Side chains at the interface of a minibinder and an AIG2-like protein

The surface this binder covers combines acidic side chains, exposed hydrophobic groups and loops whose backbone is available for hydrogen bonding. It belongs to a gamma-glutamylcyclotransferase AIG2-like domain-containing protein from Cyanophyceae. The binder has 67 residues and meets it with two helices and both terminal loops.

Target sequence: MYRKLFSLPESGDKCHVFVYGTLKPEESNFEQYCANEIIAMQPAIAYGELFVLPMGYPAIVIDGGVQSAVYGYLFTFASDDILEALDELEEYQCDRAASENLYNRQQIEVFDYDKQTLGLAWIYCMDSTQVINLGGISQPSGIWTKD

Starting binder: VKERSGRERREWLEAKRLAREARERFRRALARAERSGTERAKREAREAQEALIRLERELNPEYGLAN

Modelled complex:
């Protein structure tokens, strides 16, 4: 009689989100959305171009041809249930055209500060046309903070 | 995720709606200024931008709308 090796069931599919703006620790939305939900966090980098919008919040452009370090955090959540609340905050809906959303989310590879991959994470990003339409200004440091 | 009361949620949703409408007004005004290049269109875009900035910067500390 043949017995398979135990494959321990995953305790649920974890959800990884890279944050670079108001959801970061010490920023305005962390406590409302993240502090009681994250099961892990660490500093991380995503590659793209960071902009500051004149309304006082940031946007990353992923597919715009500029690949600069954008500094933030990789959050781990116990499940993808968190995406319902984050999508509402970021004004993303999957069942409409991307141009109707304020932000769109996609999977992106993220890295630690030694440039080693941390795998894939969700990121809320903006296309370059939307950034231009909202009056965005490039932030070459890759670091956004309030004030 | 912290839960908002029914009134707090209604106020948050209204603030979101106002911000979305202001962003759309600015986006359209900016597109008109870029197409036409007239000083009137540029002034209208600047005014829409100033209104958008003022609105969102007043609302964000109170309601937590910022992304």
């Amino acid at each position: 009689m043949y017995r398979k090796l135990f494959s321990l069931p995953e305790s649920g599919d974890k959800c990884h989100v890279f944050v670079y703006g108001t959801l970061k620790p010490e920023e305005s939305n962390f406590e409302q959305y993240c502090a009681n939900e994250i099961i892990a966090m660490q500093p991380a980098i995503a590659y793209g171009e960071l902009f500051v919008l004149p309304m006082g919040y940031p946007a990353i452009v992923i597919d715009g041809g500029v690949q600069s370090a954008v500094y933030g955090y990789l959050f781990t959540f116990a499940s993808d249930d968190i995406l319902e609340a984050l999508d509402e905050l970021e004004e993303y809906q999957c069942d409409r055209a991307a141009s109707e959303n304020l932000y769109n989310r996609q999977q992106i590879e993220v890295f630690d500060y030694d440039k080693q991959t941390l795998g894939l994470a969700w990121i809320y990003c903006m296309d370059s046309t939307q950034v231009i339409n909202l009056g965005g200004i490039s932030q070459p440091s890759g670091i956004w903070t309030k004030d | 995720v912290k839960e908002r009361s029914g009134r707090e949620r209604r106020e948050w949703l209204e603030a979101k709606r106002l911000a979305r409408e202001a962003r759309e007004r600015f986006r359209r005004a900016l597109a008109r200024a870029e197409r036409s290049g007239t000083e009137r269109a540029k002034r209208e875009a600047r005014e829409a931008q100033e209104a958008l900035i003022r609105l969102e910067r007043e609302l964000n500390p109170e309601y937590g709308l910022a992304n």

All structures here are computed, and their implications for binding are estimates that no experiment has checked. Each trial is compared with the baseline, the best design up to that point.

The first trial puts aspartate in place of Glu34, in the binder's first helix, and ranks about level with the baseline. Neither side chain holds a steady contact with the target. The replacement keeps the negative charge while removing one methylene group, which this position appears to tolerate. Glutamate stays.

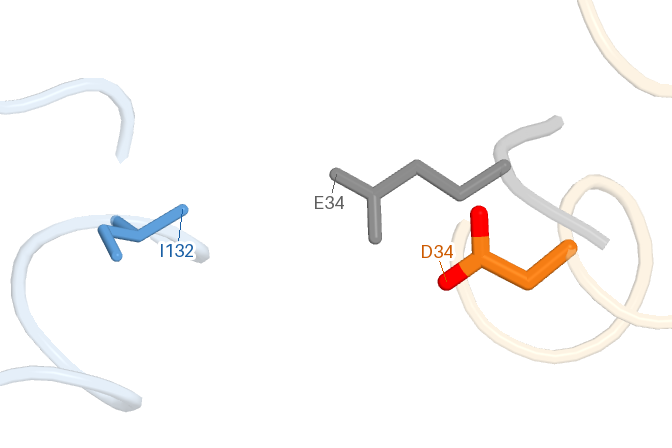
Aspartate (new, orange) in place of binder Glu34 (old, gray), with target Ile132 in blue. Each close-up shows one of several predicted models, with close polar atoms joined by dashes; a bond that most other predictions lack is treated as absent in the text.

Aspartate in place of Ala66, in the C-terminal loop, is predicted to impair binding severely. The alanine rests against target Tyr57 while its backbone hydrogen-bonds to target Thr22 and Asn29. The variant cannot be placed reliably on the target. A larger, charged group plausibly fits poorly where the two chains approach so closely.

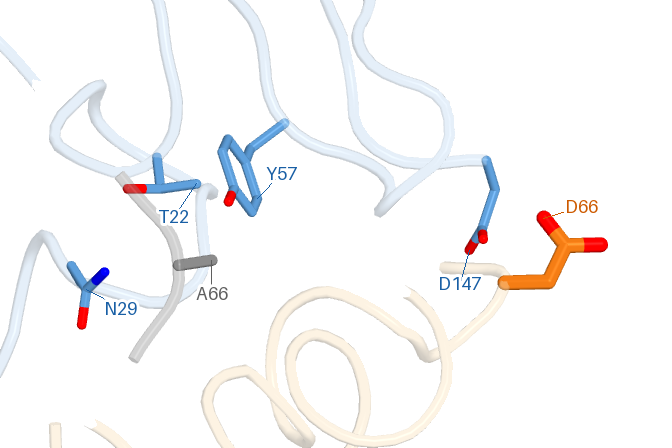
Aspartate in place of Ala66, overlaid on the baseline pose, with target Thr22, Asn29, Tyr57 and Asp147.

With glutamate in place of Lys2, in the N-terminal loop, the design ranks far lower. The lysine lies against target Gln32 and hydrogen-bonds to it through the main chain. Glutamate could in principle make the same backbone bonds, yet no dependable complex emerges. Repulsion from nearby target Glu31 is one possible reason.

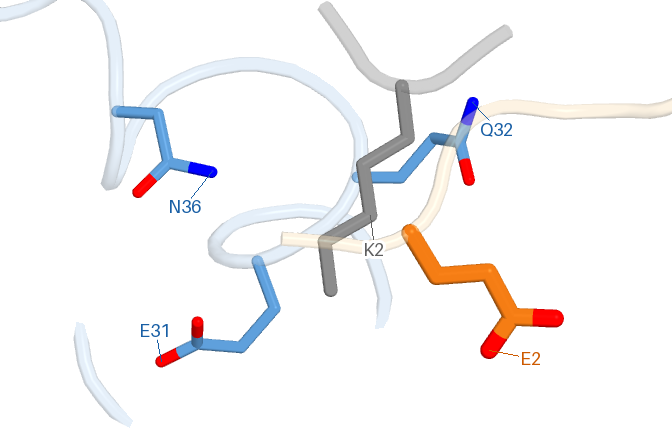
Glutamate in place of Lys2, overlaid on the baseline pose, with target Glu31, Gln32 and Asn36.

Lysine in place of Leu65, in the C-terminal loop, underperforms badly in silico. The leucine only grazes target Leu89, and the variant's position on the target is uncertain. Direct contacts do not explain so large an effect.

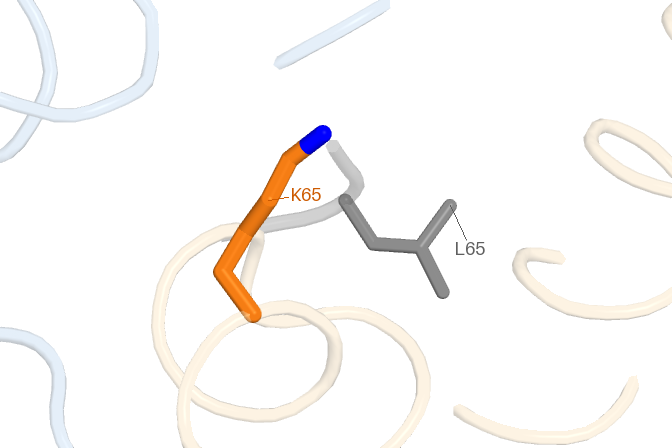
Lysine in place of Leu65, overlaid on the baseline pose, with no target residue close enough to draw.

In the second helix, aspartate in place of Glu56 is expected to reduce affinity sharply. The glutamate lies along target Met55 and Tyr57 and hydrogen-bonds to the tyrosine, whereas the variant has no well-defined binding mode. Since the charge is unchanged, reach is the likely issue: a shorter side chain may be unable to put its carboxylate in the same place.

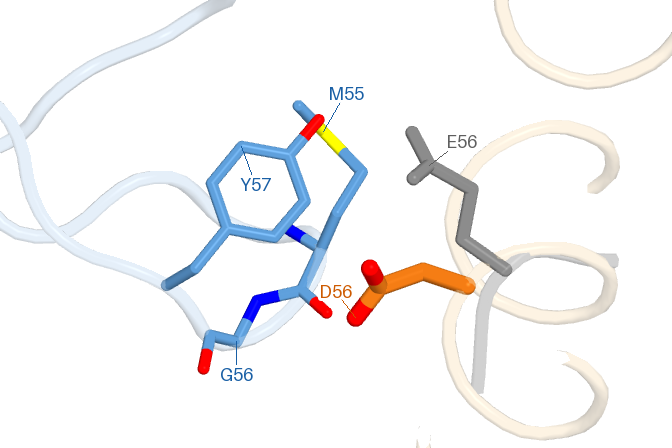
Aspartate in place of Glu56, overlaid on the baseline pose, with target Met55, Gly56 and Tyr57.

Glutamate in place of Arg57, one residue along, ranks far below the baseline. Arginine donates a hydrogen bond to the backbone of target Pro54. A carboxylate cannot donate to that carbonyl oxygen, which may be why the variant finds no convincing placement.

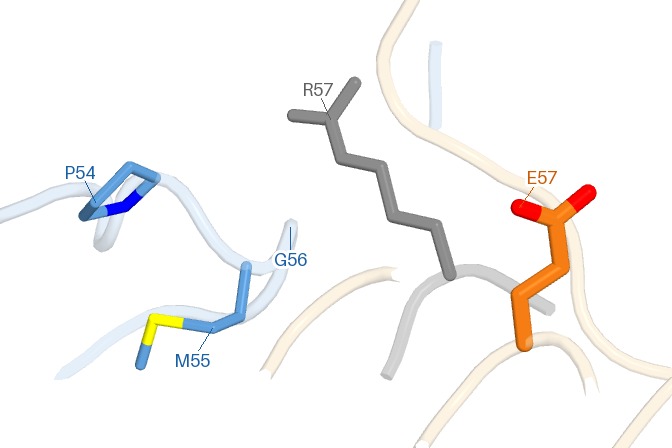
Glutamate in place of Arg57, overlaid on the baseline pose, with target Pro54, Met55 and Gly56.

Valine in place of Lys16, in the first helix, is predicted to impair binding greatly. The lysine forms a salt bridge with target Glu91, hydrogen-bonds to the backbone of target Leu89 and presses against both residues. The variant's contacts cannot be assigned, but a short, nonpolar side chain would presumably forfeit both polar interactions.

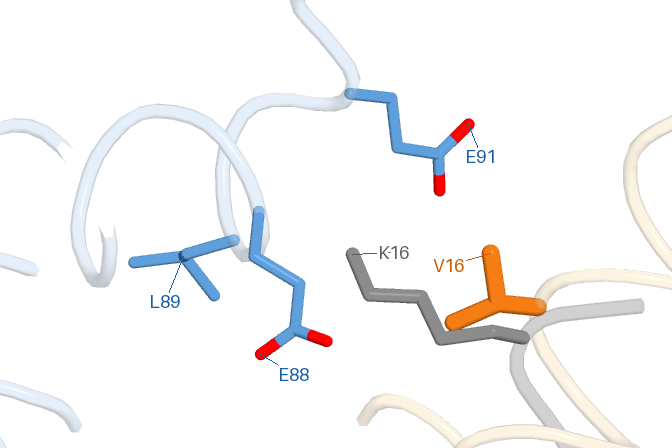
Valine in place of Lys16, overlaid on the baseline pose, with target Glu88, Leu89 and Glu91.

Alanine in place of Glu34 ranks much lower. The glutamate has no lasting partner on the target, so contacts do not explain why the modeled complex becomes unreliable. Because aspartate is tolerated here, the negative charge may matter, perhaps within the arginine-rich binder itself.

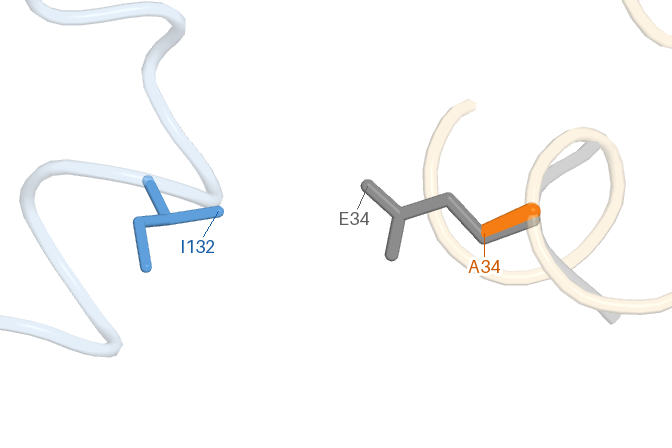
Alanine in place of Glu34, overlaid on the baseline pose, with target Ile132.

A design with valine in place of Leu52, in the second helix, strongly underperforms in silico. Leucine makes a hydrophobic contact with target Met55, and the variant yields no trustworthy arrangement. Valine is also nonpolar, but its shorter reach and lower helix propensity could both count against it.

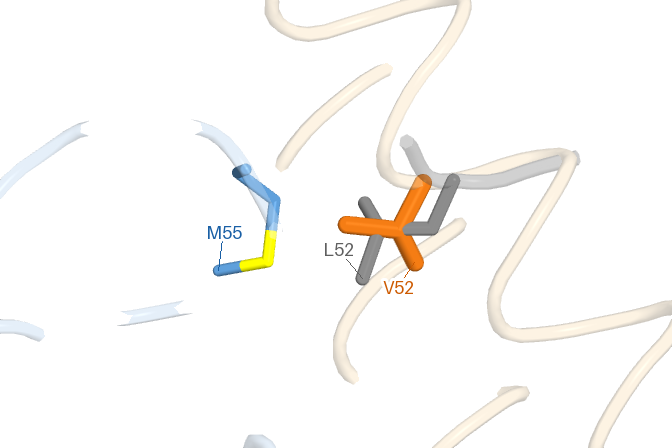
Valine in place of Leu52, overlaid on the baseline pose, with target Met55.

Tyrosine in place of Arg9, in the first helix, is expected to reduce affinity greatly. Arginine forms a salt bridge with target Glu88, which a neutral ring cannot reproduce. With the variant's placement unresolved, this trial cannot separate the loss of that pairing from the cost of adding an aromatic group. The starting design remains the baseline.

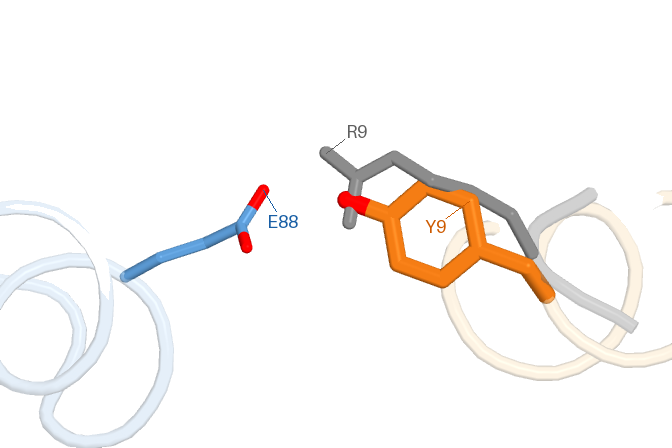
Tyrosine in place of Arg9, overlaid on the baseline pose, with target Glu88.

Arginine in place of Gln49, in the second helix, is predicted to improve binding. Glutamine only brushes target Pro54, whereas arginine hydrogen-bonds to the backbone of target Leu134. Its length probably brings a donor within range of a carbonyl at the end of a target helix. Elsewhere, binder Lys2 gains contact with target Glu31, and binder Asn60 with target Tyr57. Binder Arg23 and Leu52 lose their respective contacts with target Leu134 and Met55. The Arg49 design becomes the baseline.

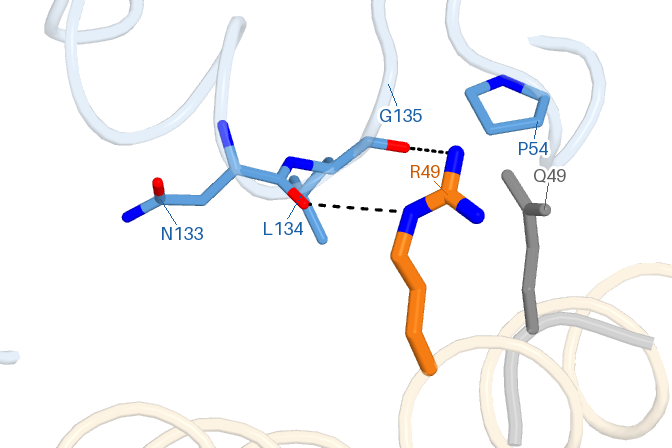
Arginine in place of Gln49, with target Pro54, Asn133, Leu134 and Gly135.

On this baseline, lysine in place of Glu56 ranks far lower. Glutamate's contacts with target Met55 and Tyr57 give way to a complex too uncertain to interpret. Lysine offers length with the opposite charge, and aspartate offers the charge without the length, so the site seems to need both.

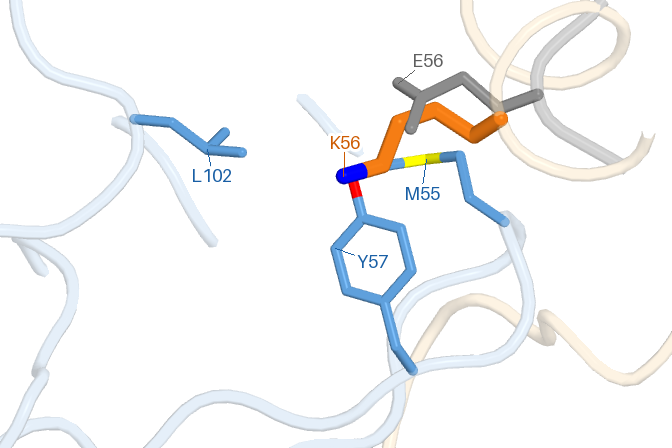
Lysine in place of Glu56, overlaid on the baseline pose, with target Met55, Tyr57 and Leu102.

Lysine in place of Leu65, now alongside Arg49, again underperforms by a wide margin in silico. Leucine's glancing touch on target Leu89 goes, and lysine finds no steady partner. Binder Lys2, Arg20 and Asn60 also lose their packing against target Glu31, Glu91 and Tyr57, respectively. These scattered losses suggest an indirect role for leucine, perhaps in positioning the binder's tail.

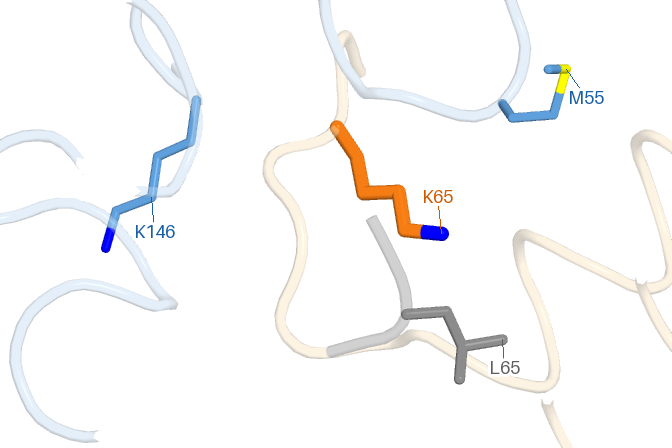
Lysine in place of Leu65, with the baseline binder overlaid on the new pose, beside target Met55 and Lys146.

Glutamate in place of Arg9 leaves predicted binding essentially unchanged. The salt bridge to target Glu88 disappears with no stable contact to succeed it, and binder Trp12 loses contact with target Leu89. The bridge therefore looks dispensable, and the tyrosine result more likely reflects a problem with the ring. The baseline keeps Arg9.

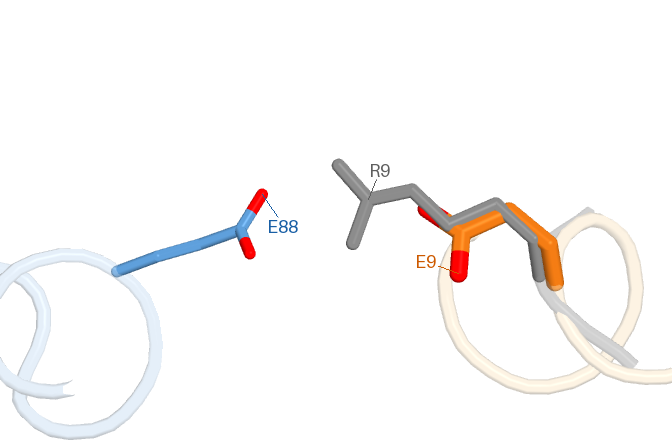
Glutamate in place of Arg9, with target Glu88.

With asparagine in place of Lys16, a large reduction in affinity is expected. Lysine's bonds to target Leu89 and Glu91 dwindle to a faint contact with Glu91. Binder Trp12 also parts from target Leu89, and binder Asn60 from target Tyr57. Taken with valine, this suggests that polarity alone is insufficient and that the position needs a long, positive side chain.

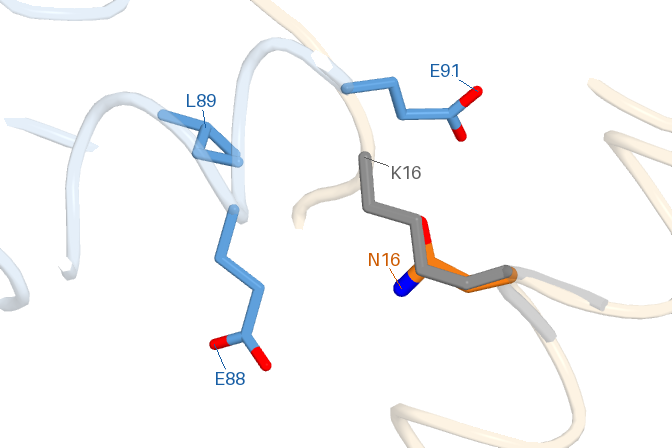
Asparagine in place of Lys16, with target Glu88, Leu89 and Glu91.

Tyrosine in place of Arg27, in the first helix, outperforms the baseline in silico. Arginine scarcely reaches target Ser99, while tyrosine hydrogen-bonds to target Gln130 and lies against both Gln130 and Leu134. A ring tipped with a hydroxyl plausibly suits this partly polar, partly hydrophobic patch. Binder Leu52 regains target Met55, and binder Asn67 adds a backbone hydrogen bond to target Thr22 and now bonds to target Glu90 through its side chain instead of its backbone. Binder Arg20 and Asn60 lose their respective packing against target Glu91 and Tyr57. Tyr27 is kept.

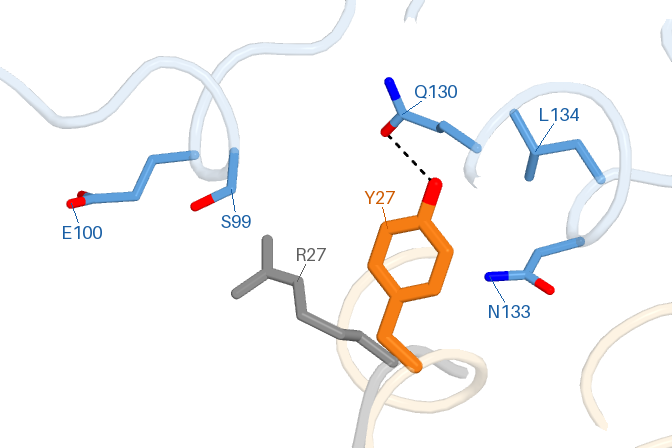
Tyrosine in place of Arg27, with target Ser99, Glu100, Gln130, Asn133 and Leu134.

The best design overall carries Tyr27 and Arg49. It ranks far higher than the start, and its interface is predicted with confidence.

Final binder: VKERSGRERREWLEAKRLAREARERFYRALARAERSGTERAKREAREAREALIRLERELNPEYGLAN

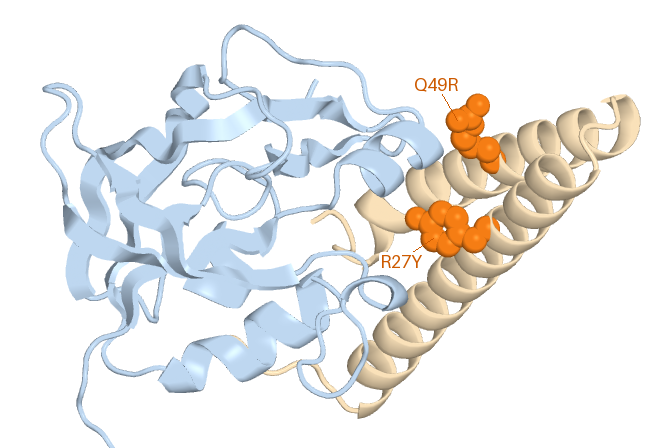
The final complex, with the target pale blue, the binder pale orange and binder Tyr27 and Arg49 as orange spheres.

The predictions favor a binder that engages the target helix from Gln130 to Leu134, with a hydrogen-bonding aromatic at binder position 27 and a long donor at 49. In the final model, Arg49 bonds to the backbone of target Asn133 and rests on Leu134. Target Leu89 and Glu91 call for a long, positive side chain at binder position 16. The target stretch from Pro54 to Tyr57 is best served by binder Leu52, Glu56 and Arg57, which supply nonpolar contact, a far-reaching carboxylate and a donor to the backbone. Both binder ends attach through main-chain hydrogen bonds, with lysine preferred at 2 and a small residue at 66.

The predictions disfavor shortening binder side chains 16, 52 or 56, reversing the charge at 2, 56 or 57, and adding charge at 65 or 66. Position 9 accepts either charge but appears unsuited to tyrosine, and position 34 is best left acidic even though it has no steady contact with the target.